# Nanobody design against an NTF2 fold immunity protein domain-containing protein from Flavobacterium

Target sequence: MKYTYDTPEEAVASLEKAYSNEDINAIILCKDFIEEAKFILEQTVEAYNLENIELIEETAKALESSLVLTLQENGFPNFKNLKSEIFNLQRFKDNIYVVDERVTYPDNTIYETRIFLSFKNGVWKVALVEE

Starting nanobody, numbered sequentially like the target: QVQLQESGGGLVQAGGSLRLSCAAAGRTSTVVGYGWFRQAPGKEREFVGTMINTSGKTYYADSVKGRFIISRDNAKNTVYLQMNSLKPEDTAVYYCAALGPTPENLIWYDYWGQGTQVTVSS

Co-folded model of the target and the binder:
Amino acid sequence: MKYTYDTPEEAVASLEKAYSNEDINAIILCKDFIEEAKFILEQTVEAYNLENIELIEETAKALESSLVLTLQENGFPNFKNLKSEIFNLQRFKDNIYVVDERVTYPDNTIYETRIFLSFKNGVWKVALVEE
Amino acid sequence: QVQLQESGGGLVQAGGSLRLSCAAAGRTSTVVGYGWFRQAPGKEREFVGTMINTSGKTYYADSVKGRFIISRDNAKNTVYLQMNSLKPEDTAVYYCAALGPTPENLIWYDYWGQGTQVTVSS
């Protein structure tokens, strides 16, 4: 299975393809759990200095473990036959960017989300999906 | 979805101790961590401490470090906050919160209890 990460669109498409193929290893590689941990900790421990690298790393490990367990217990999202459109790429801060995603279902139902991505060493990864 | 209920608050003299409980129900197996927060009247909610669910490691705000201890009883799905050497400035409503992904919602989001009042008299 070929997964590509050279653009924000490719990173999102690769994650969605990995979900649809139920490919846990690929899903893990498509996500940036370190940056996800920073987002979550900032929202829940905002009065606390986020320079604690150990806390960030432990949270990232817990996020990865939680995702794997949830997928195994509840099943995987499936993006086959869905139309995904990515637009409005903007820099959020540092090496973090945000896009809008519009997903259209076969019955023409539309869902829109914001997706935060990291860009590190030429590689795009999904950090957080926000509704 | 996770439901949280705090208990164990009350009135205590300075220098005393109190243990708060946070009973968790629902899909607790996927919780990333549990947190304790507090809010005094007229102040913003502040972080007290957290426990990472998978490792059990704990982290505390500087103001409570060495005095407060977070622990858990997995059989009861309950997280505790042991508060020792209490000071009047620890007076607040204490909240527990749970963090964790829910792939069916595709939202990372906090679950919060309703709070329990702790009052420390000098």

All structures and effects described here are computed predictions, and none has been confirmed by experiment.

## Round 1: T50V and Y59S

With T50V and Y59S in CDR2, the nanobody is predicted to bind far worse. In the starting design, T50 only grazes target L55, while Y59 lies against target N52, E54 and L55. The variant cannot be placed reliably. Trading a broad aromatic ring for a small serine plausibly removes useful packing, although T50V may share the blame. The starting design remains the parent sequence.

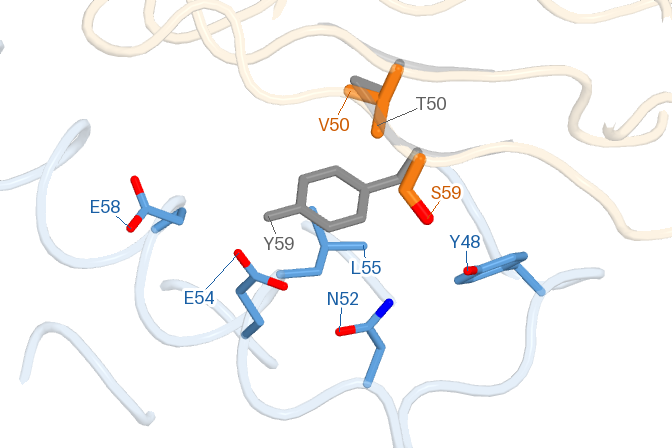
Y59S and T50V laid onto the earlier pose near target N52, E54 and L55, with old side chains gray, new ones orange and target residues blue. Each close-up shows one of several predicted models, with close polar atoms joined by dashes; the description keeps to bonds found in a majority of the models.

## Round 2: P101L

Predicted affinity rises sharply with P101L in CDR3. The proline merely brushes target S66 and T70, whereas leucine packs against the helical residues L67 and T70, probably because its longer nonpolar side chain reaches surface that the compact ring cannot.

Elsewhere, binder T30, P103 and I107 gain packing on target L69, N74 and V129, respectively, while binder F47 loses target Y48. This variant becomes the parent sequence.

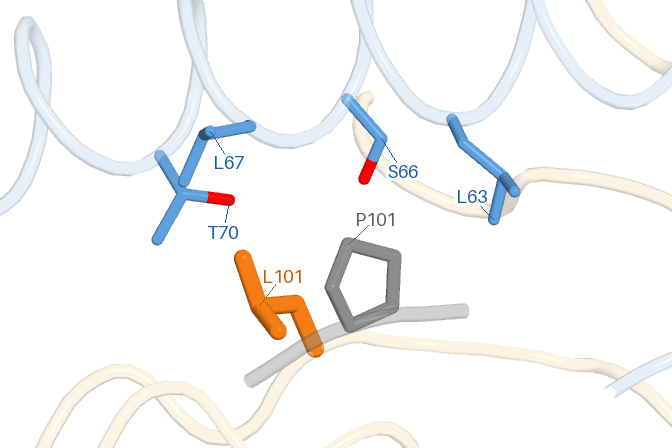
P101L beside target L63, S66, L67 and T70.

## Round 3: S55N and L101S

Combining S55N in CDR2 with L101S in CDR3 gives a much poorer predicted binder. In the parent sequence, S55 hydrogen-bonds to target E58 and L101 covers target L67 and T70. No dependable pose emerges for the variant. Serine seems too small and polar to replace leucine's packing, but the effect of S55N cannot be separated out. Neither change is kept.

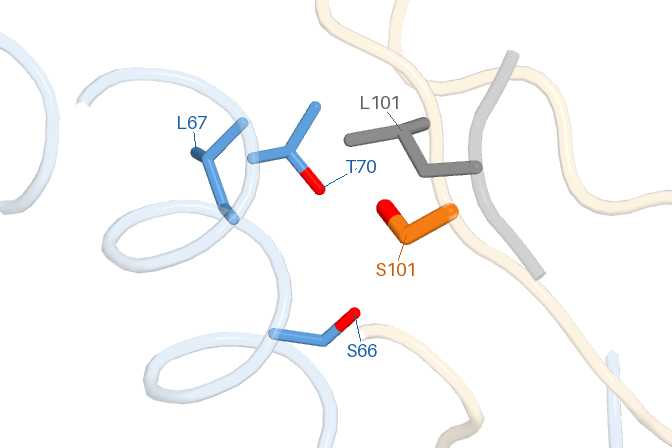
L101S with target S66, L67 and T70.

## Round 4: I52L and Y59L

The CDR2 changes I52L and Y59L make predicted affinity fall steeply. Beforehand, I52 rests on target L55 and E58, and Y59 on target E54 and L55; afterwards, the binding arrangement is uncertain. Leucine is hydrophobic, but it branches differently from isoleucine and lacks tyrosine's flat face, so shape may matter at either position. The parent sequence stands.

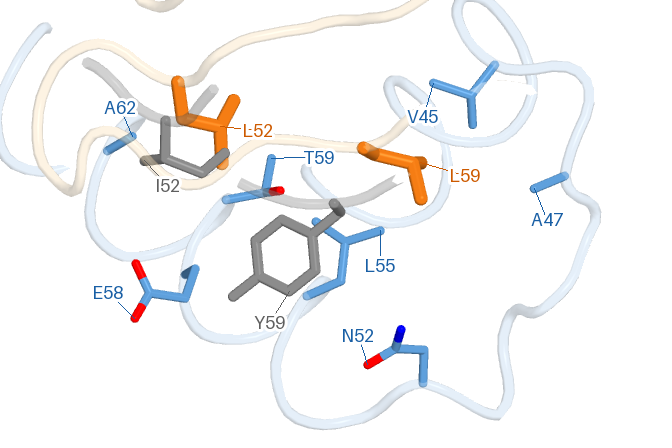
I52L and Y59L near target N52, L55 and E58.

## Round 5: S29R and G100D

With S29R in CDR1 and G100D in CDR3, the design is predicted to bind better. The hydrogen bond from S29 to target E73 becomes a salt bridge from R29. G100 has no consistent partner, and D100 only skims target S66. Binder R27 loses a hydrogen bond to target N74, and binder E44 no longer sits close to the like-charged target E46.

Pairing arginine with an acidic helix residue is an appealing explanation, but neither change is tested alone. Both enter the parent sequence.

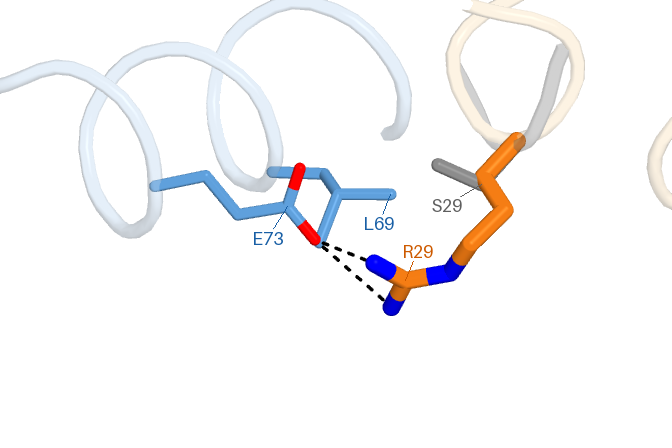
S29R alongside target L69 and E73.

## Round 6: L99D and L101E

Predicted affinity drops heavily with L99D and L101E in CDR3. In the parent sequence, L99 packs against target I40, and L101 against target L67 and T70. The variant yields no trustworthy complex. Burying carboxylates against largely nonpolar surface would strip their water with little in return, which probably contributes here. Both changes are discarded.

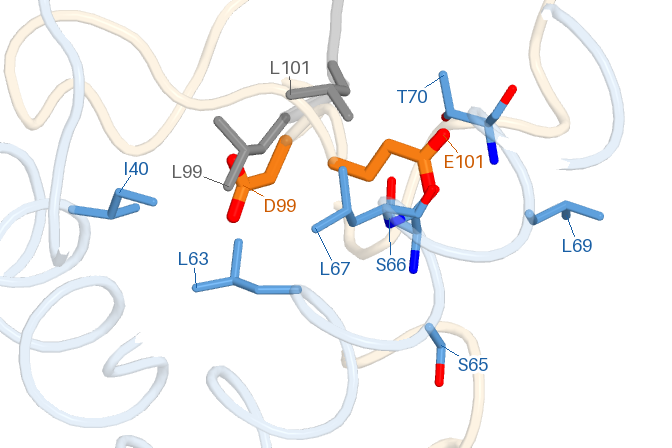
L101E and L99D laid onto the earlier pose near target I40, L67 and T70.

## Round 7: L99Y and L101K

The variant carrying L99Y and L101K is a far poorer predicted binder. Y99 packs on target T44 in place of I40. K101 gives up target L67 and T70 and forms a salt bridge with target E36, but also approaches the positive target K31.

Binder Y60 gains a backbone hydrogen bond to target Y48. However, binder L106 and I107 lose their packing on target P77 and V129, and binder W108 loses its hydrogen bond to target E36. The new polar contacts apparently cannot repay this disruption of CDR3, and the parent sequence is retained.

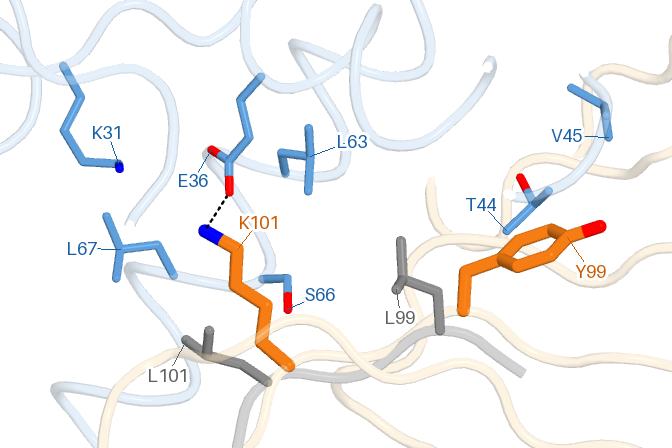
L101K and L99Y with target K31, E36, T44 and L67.

## Round 8: K57Q and P103R

K57Q in CDR2 together with P103R in CDR3 is predicted to bind much worse. K57 originally lies along target E58 and forms a salt bridge with it, while P103 rests on target N74. The variant's position is unresolved. Neutral glutamine cannot keep the charge pair, and replacing proline may loosen CDR3; either could be responsible. Neither is carried forward.

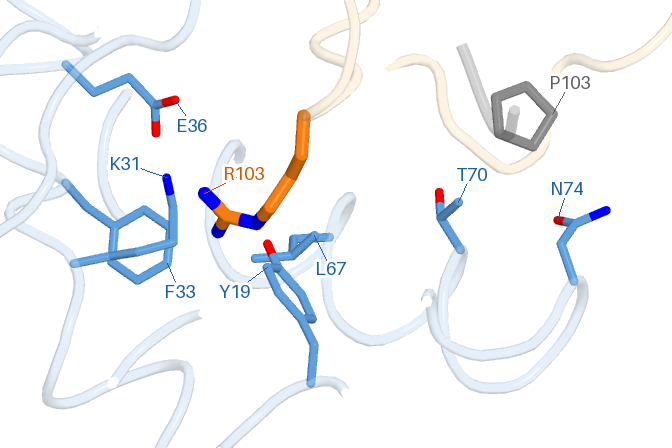
P103R laid onto the earlier pose near target L67, T70 and N74.

## Round 9: D110V

Predicted affinity is essentially unchanged by D110V in CDR3. Aspartate and valine alike make only glancing contact with target T44. Such indifference to very different chemistry suggests that this position contributes little to the interface. The parent sequence keeps D110.

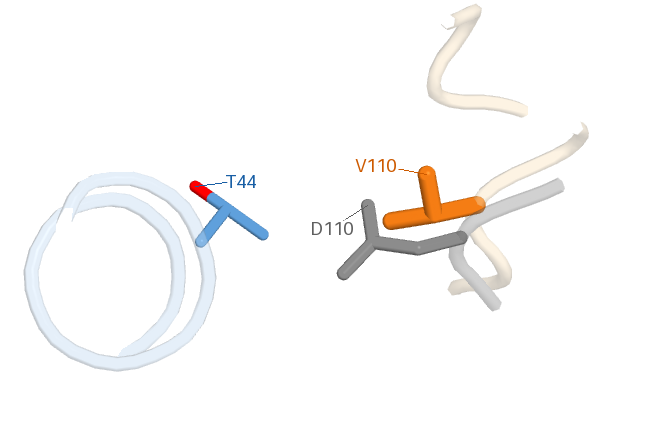
D110V next to target T44.

## Round 10: L101V and I107F

Introducing L101V and I107F into CDR3 makes predicted affinity fall a long way. V101 loses leucine's packing on target L67 and T70 and only brushes S66 and T70. F107 meets the target's strand residue V129, as isoleucine does, and framework F37 of the binder gains packing on target V45.

Valine's shorter reach is the more visible problem, though a cost from phenylalanine cannot be excluded. Both changes are dropped.

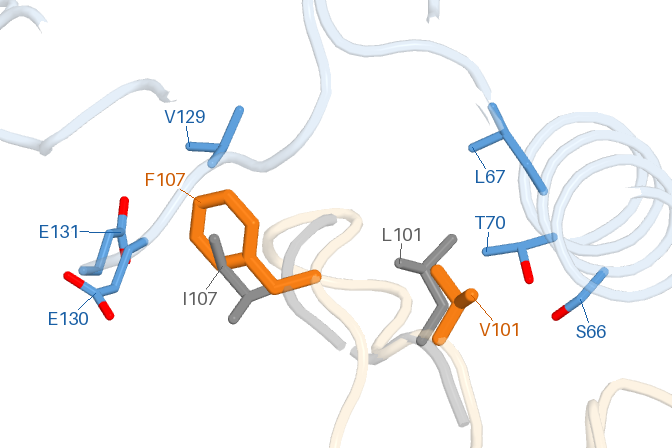
I107F and L101V with target L67, T70 and V129.

## Round 11: V32I and L99D

The design with V32I in CDR1 and L99D in CDR3 is predicted to bind worse. I32 keeps valine's contacts with target A62 and L63, while D99 loses the packing on target I40 and just grazes I40 and T44. A short, charged side chain is probably a poor partner for isoleucine, although the extra bulk at binder position 32 may also count.

The loss is milder than with L99D and L101E, hinting that L101E adds to the damage in that pair. The parent sequence stays.

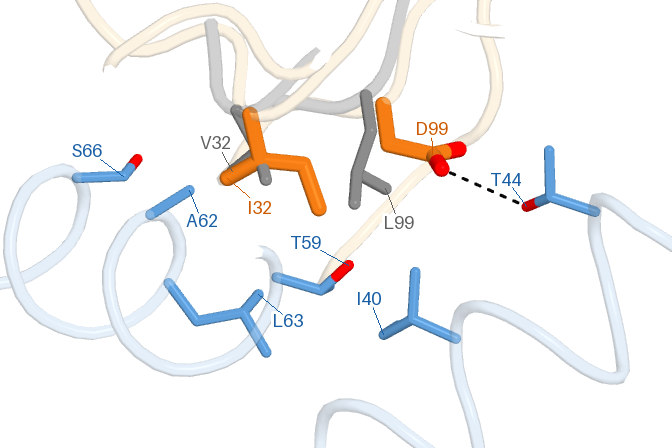
V32I and L99D near target I40, T44, A62 and L63.

## Round 12: V32L

V32L alone produces a much poorer predicted binder. Leucine retains valine's packing on target A62 and L63 and extends to T59, and binder R27 regains its hydrogen bond to target N74. These contacts do not explain the loss. One possibility is that the space against this helix suits a compact, beta-branched side chain, so added contact need not mean a better fit. V32 is retained.

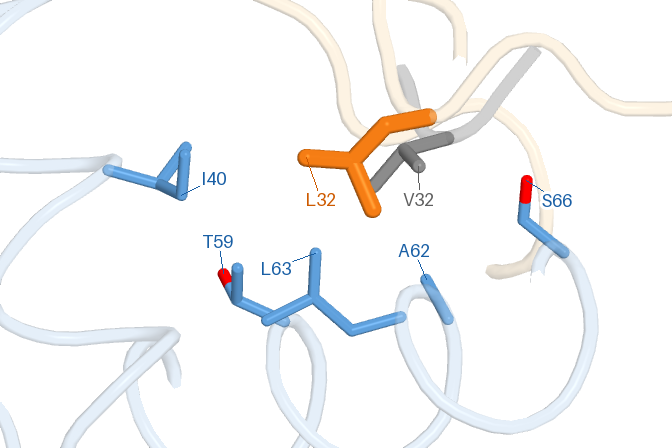
V32L against target T59, A62 and L63.

## Round 13: L101P

Predicted affinity falls sharply when L101P restores the original proline. Packing on target L67 and T70 gives way to faint contact with L63, S66 and T70, and binder I52 picks up target T59. This single change mirrors round 2, showing that leucine's predicted advantage persists with R29 and D100 present. The parent sequence keeps L101.

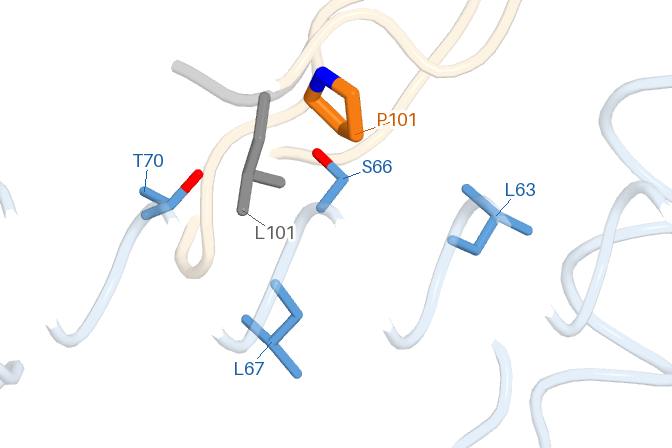
L101P beside target L63, S66, L67 and T70.

## Round 14: I52M and L101W

With I52M in CDR2 and L101W in CDR3, the nanobody is predicted to bind far worse. The parent sequence sets I52 against target L55 and E58, and L101 against target L67 and T70, but the variant has no convincing placement. Tryptophan may be too bulky, or flexible methionine may fit less snugly than isoleucine. Neither change is adopted.

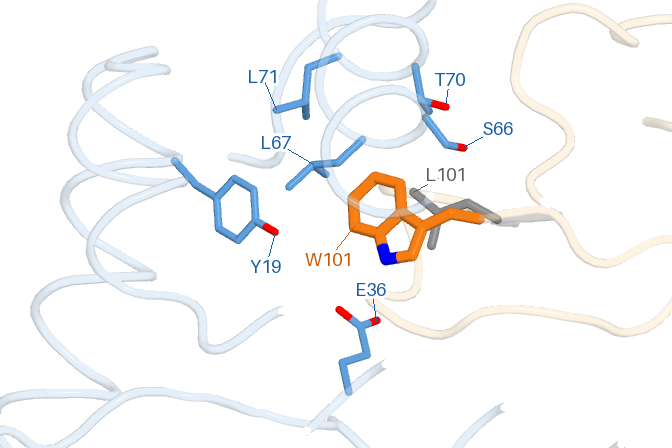
L101W among target Y19, E36, L67 and T70.

## Round 15: L101K and L106T

The CDR3 pair L101K and L106T gives a far poorer predicted binder. K101 packs on target S66 and L67, makes a backbone hydrogen bond to T70 and forms a salt bridge with E36, again near the like-charged target K31. L106 lies against target Y19, L67 and P77, whereas the smaller, polar T106 only skims target L128.

Binder P103 and I107 lose target N74 and V129, and the hydrogen bond from binder W108 to target E36 disappears. That bond is lost in both variants containing K101, so lysine may compete for E36. The parent sequence is unchanged.

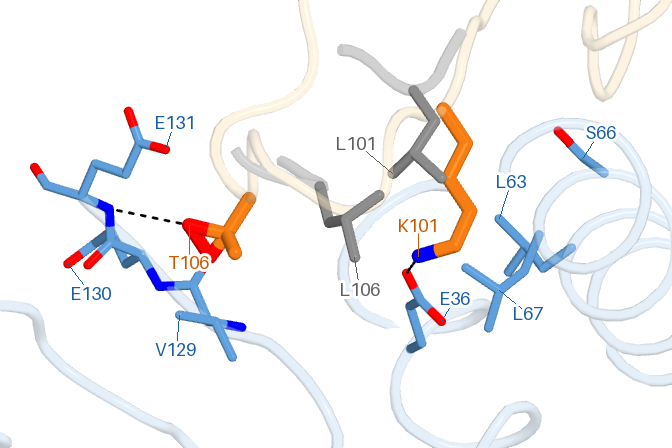
L101K and L106T with target E36, S66, L67 and V129.

## Round 16: R29Y and V32L

Predicted affinity falls greatly with R29Y and V32L in CDR1. R29 originally forms a salt bridge with target E73, and V32 sits against target A62 and L63; the variant cannot be positioned with confidence. Tyrosine removes the positive charge, but V32L is already very costly alone, so this round says little about arginine's own value. Both changes are set aside.

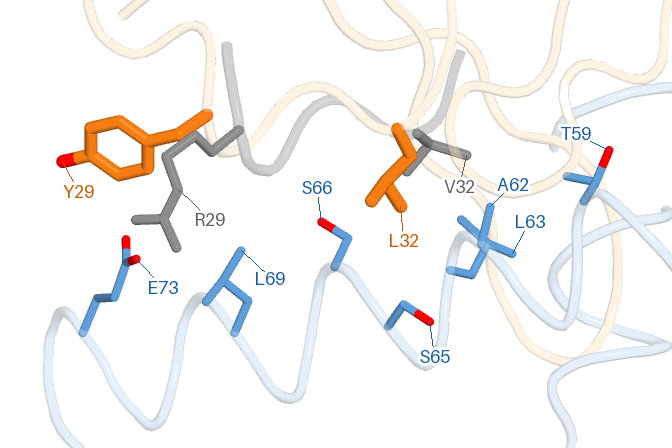
V32L and R29Y laid onto the earlier pose near target A62, L63 and E73.

## The resulting design

The best design comes from round 5 and carries S29R, G100D and P101L. It is predicted to bind far better than the starting nanobody, with a confidently modelled interface.

Final sequence: QVQLQESGGGLVQAGGSLRLSCAAAGRTRTVVGYGWFRQAPGKEREFVGTMINTSGKTYYADSVKGRFIISRDNAKNTVYLQMNSLKPEDTAVYYCAALDLTPENLIWYDYWGQGTQVTVSS

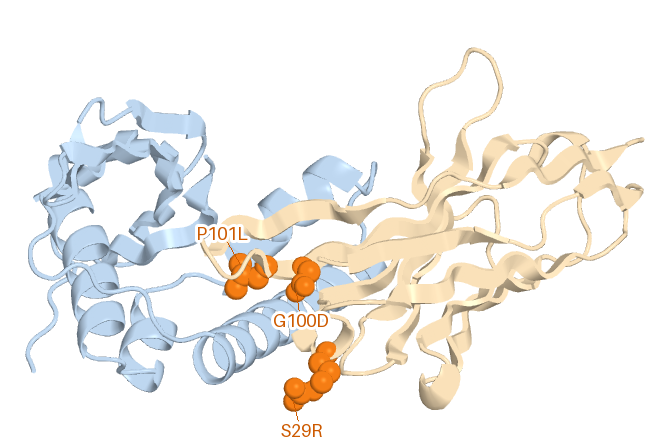
The whole final complex, with the target pale blue, the binder pale orange and side chains that differ from the start as orange spheres.

## What this target wants from a binder

The predictions favor well-fitted nonpolar side chains against the target's helices. The clearest case is leucine at binder position 101, on target L67 and T70, followed by compact valine at 32, on target A62 and L63. The rest of the modelled CDR3 surface sets L99 on target I40, P103 on N74, L106 on Y19, L67 and P77, and I107 on V129. Binder W108 packs on target E36, I40, L63 and S66 and hydrogen-bonds to E36, though it is never varied.

In CDR2, the predictions favor keeping I52 and aromatic Y59 around target L55. They also favor positive side chains facing target glutamates, with R29 at E73 and K57 at E58. These preferences come from paired changes and are less certain.

The predictions argue against proline at binder position 101 and leucine at 32. More tentatively, they disfavor small, charged or very bulky residues at 101, aspartate or tyrosine at 99, and threonine at 106. Position 110 tolerates valine with no predicted gain.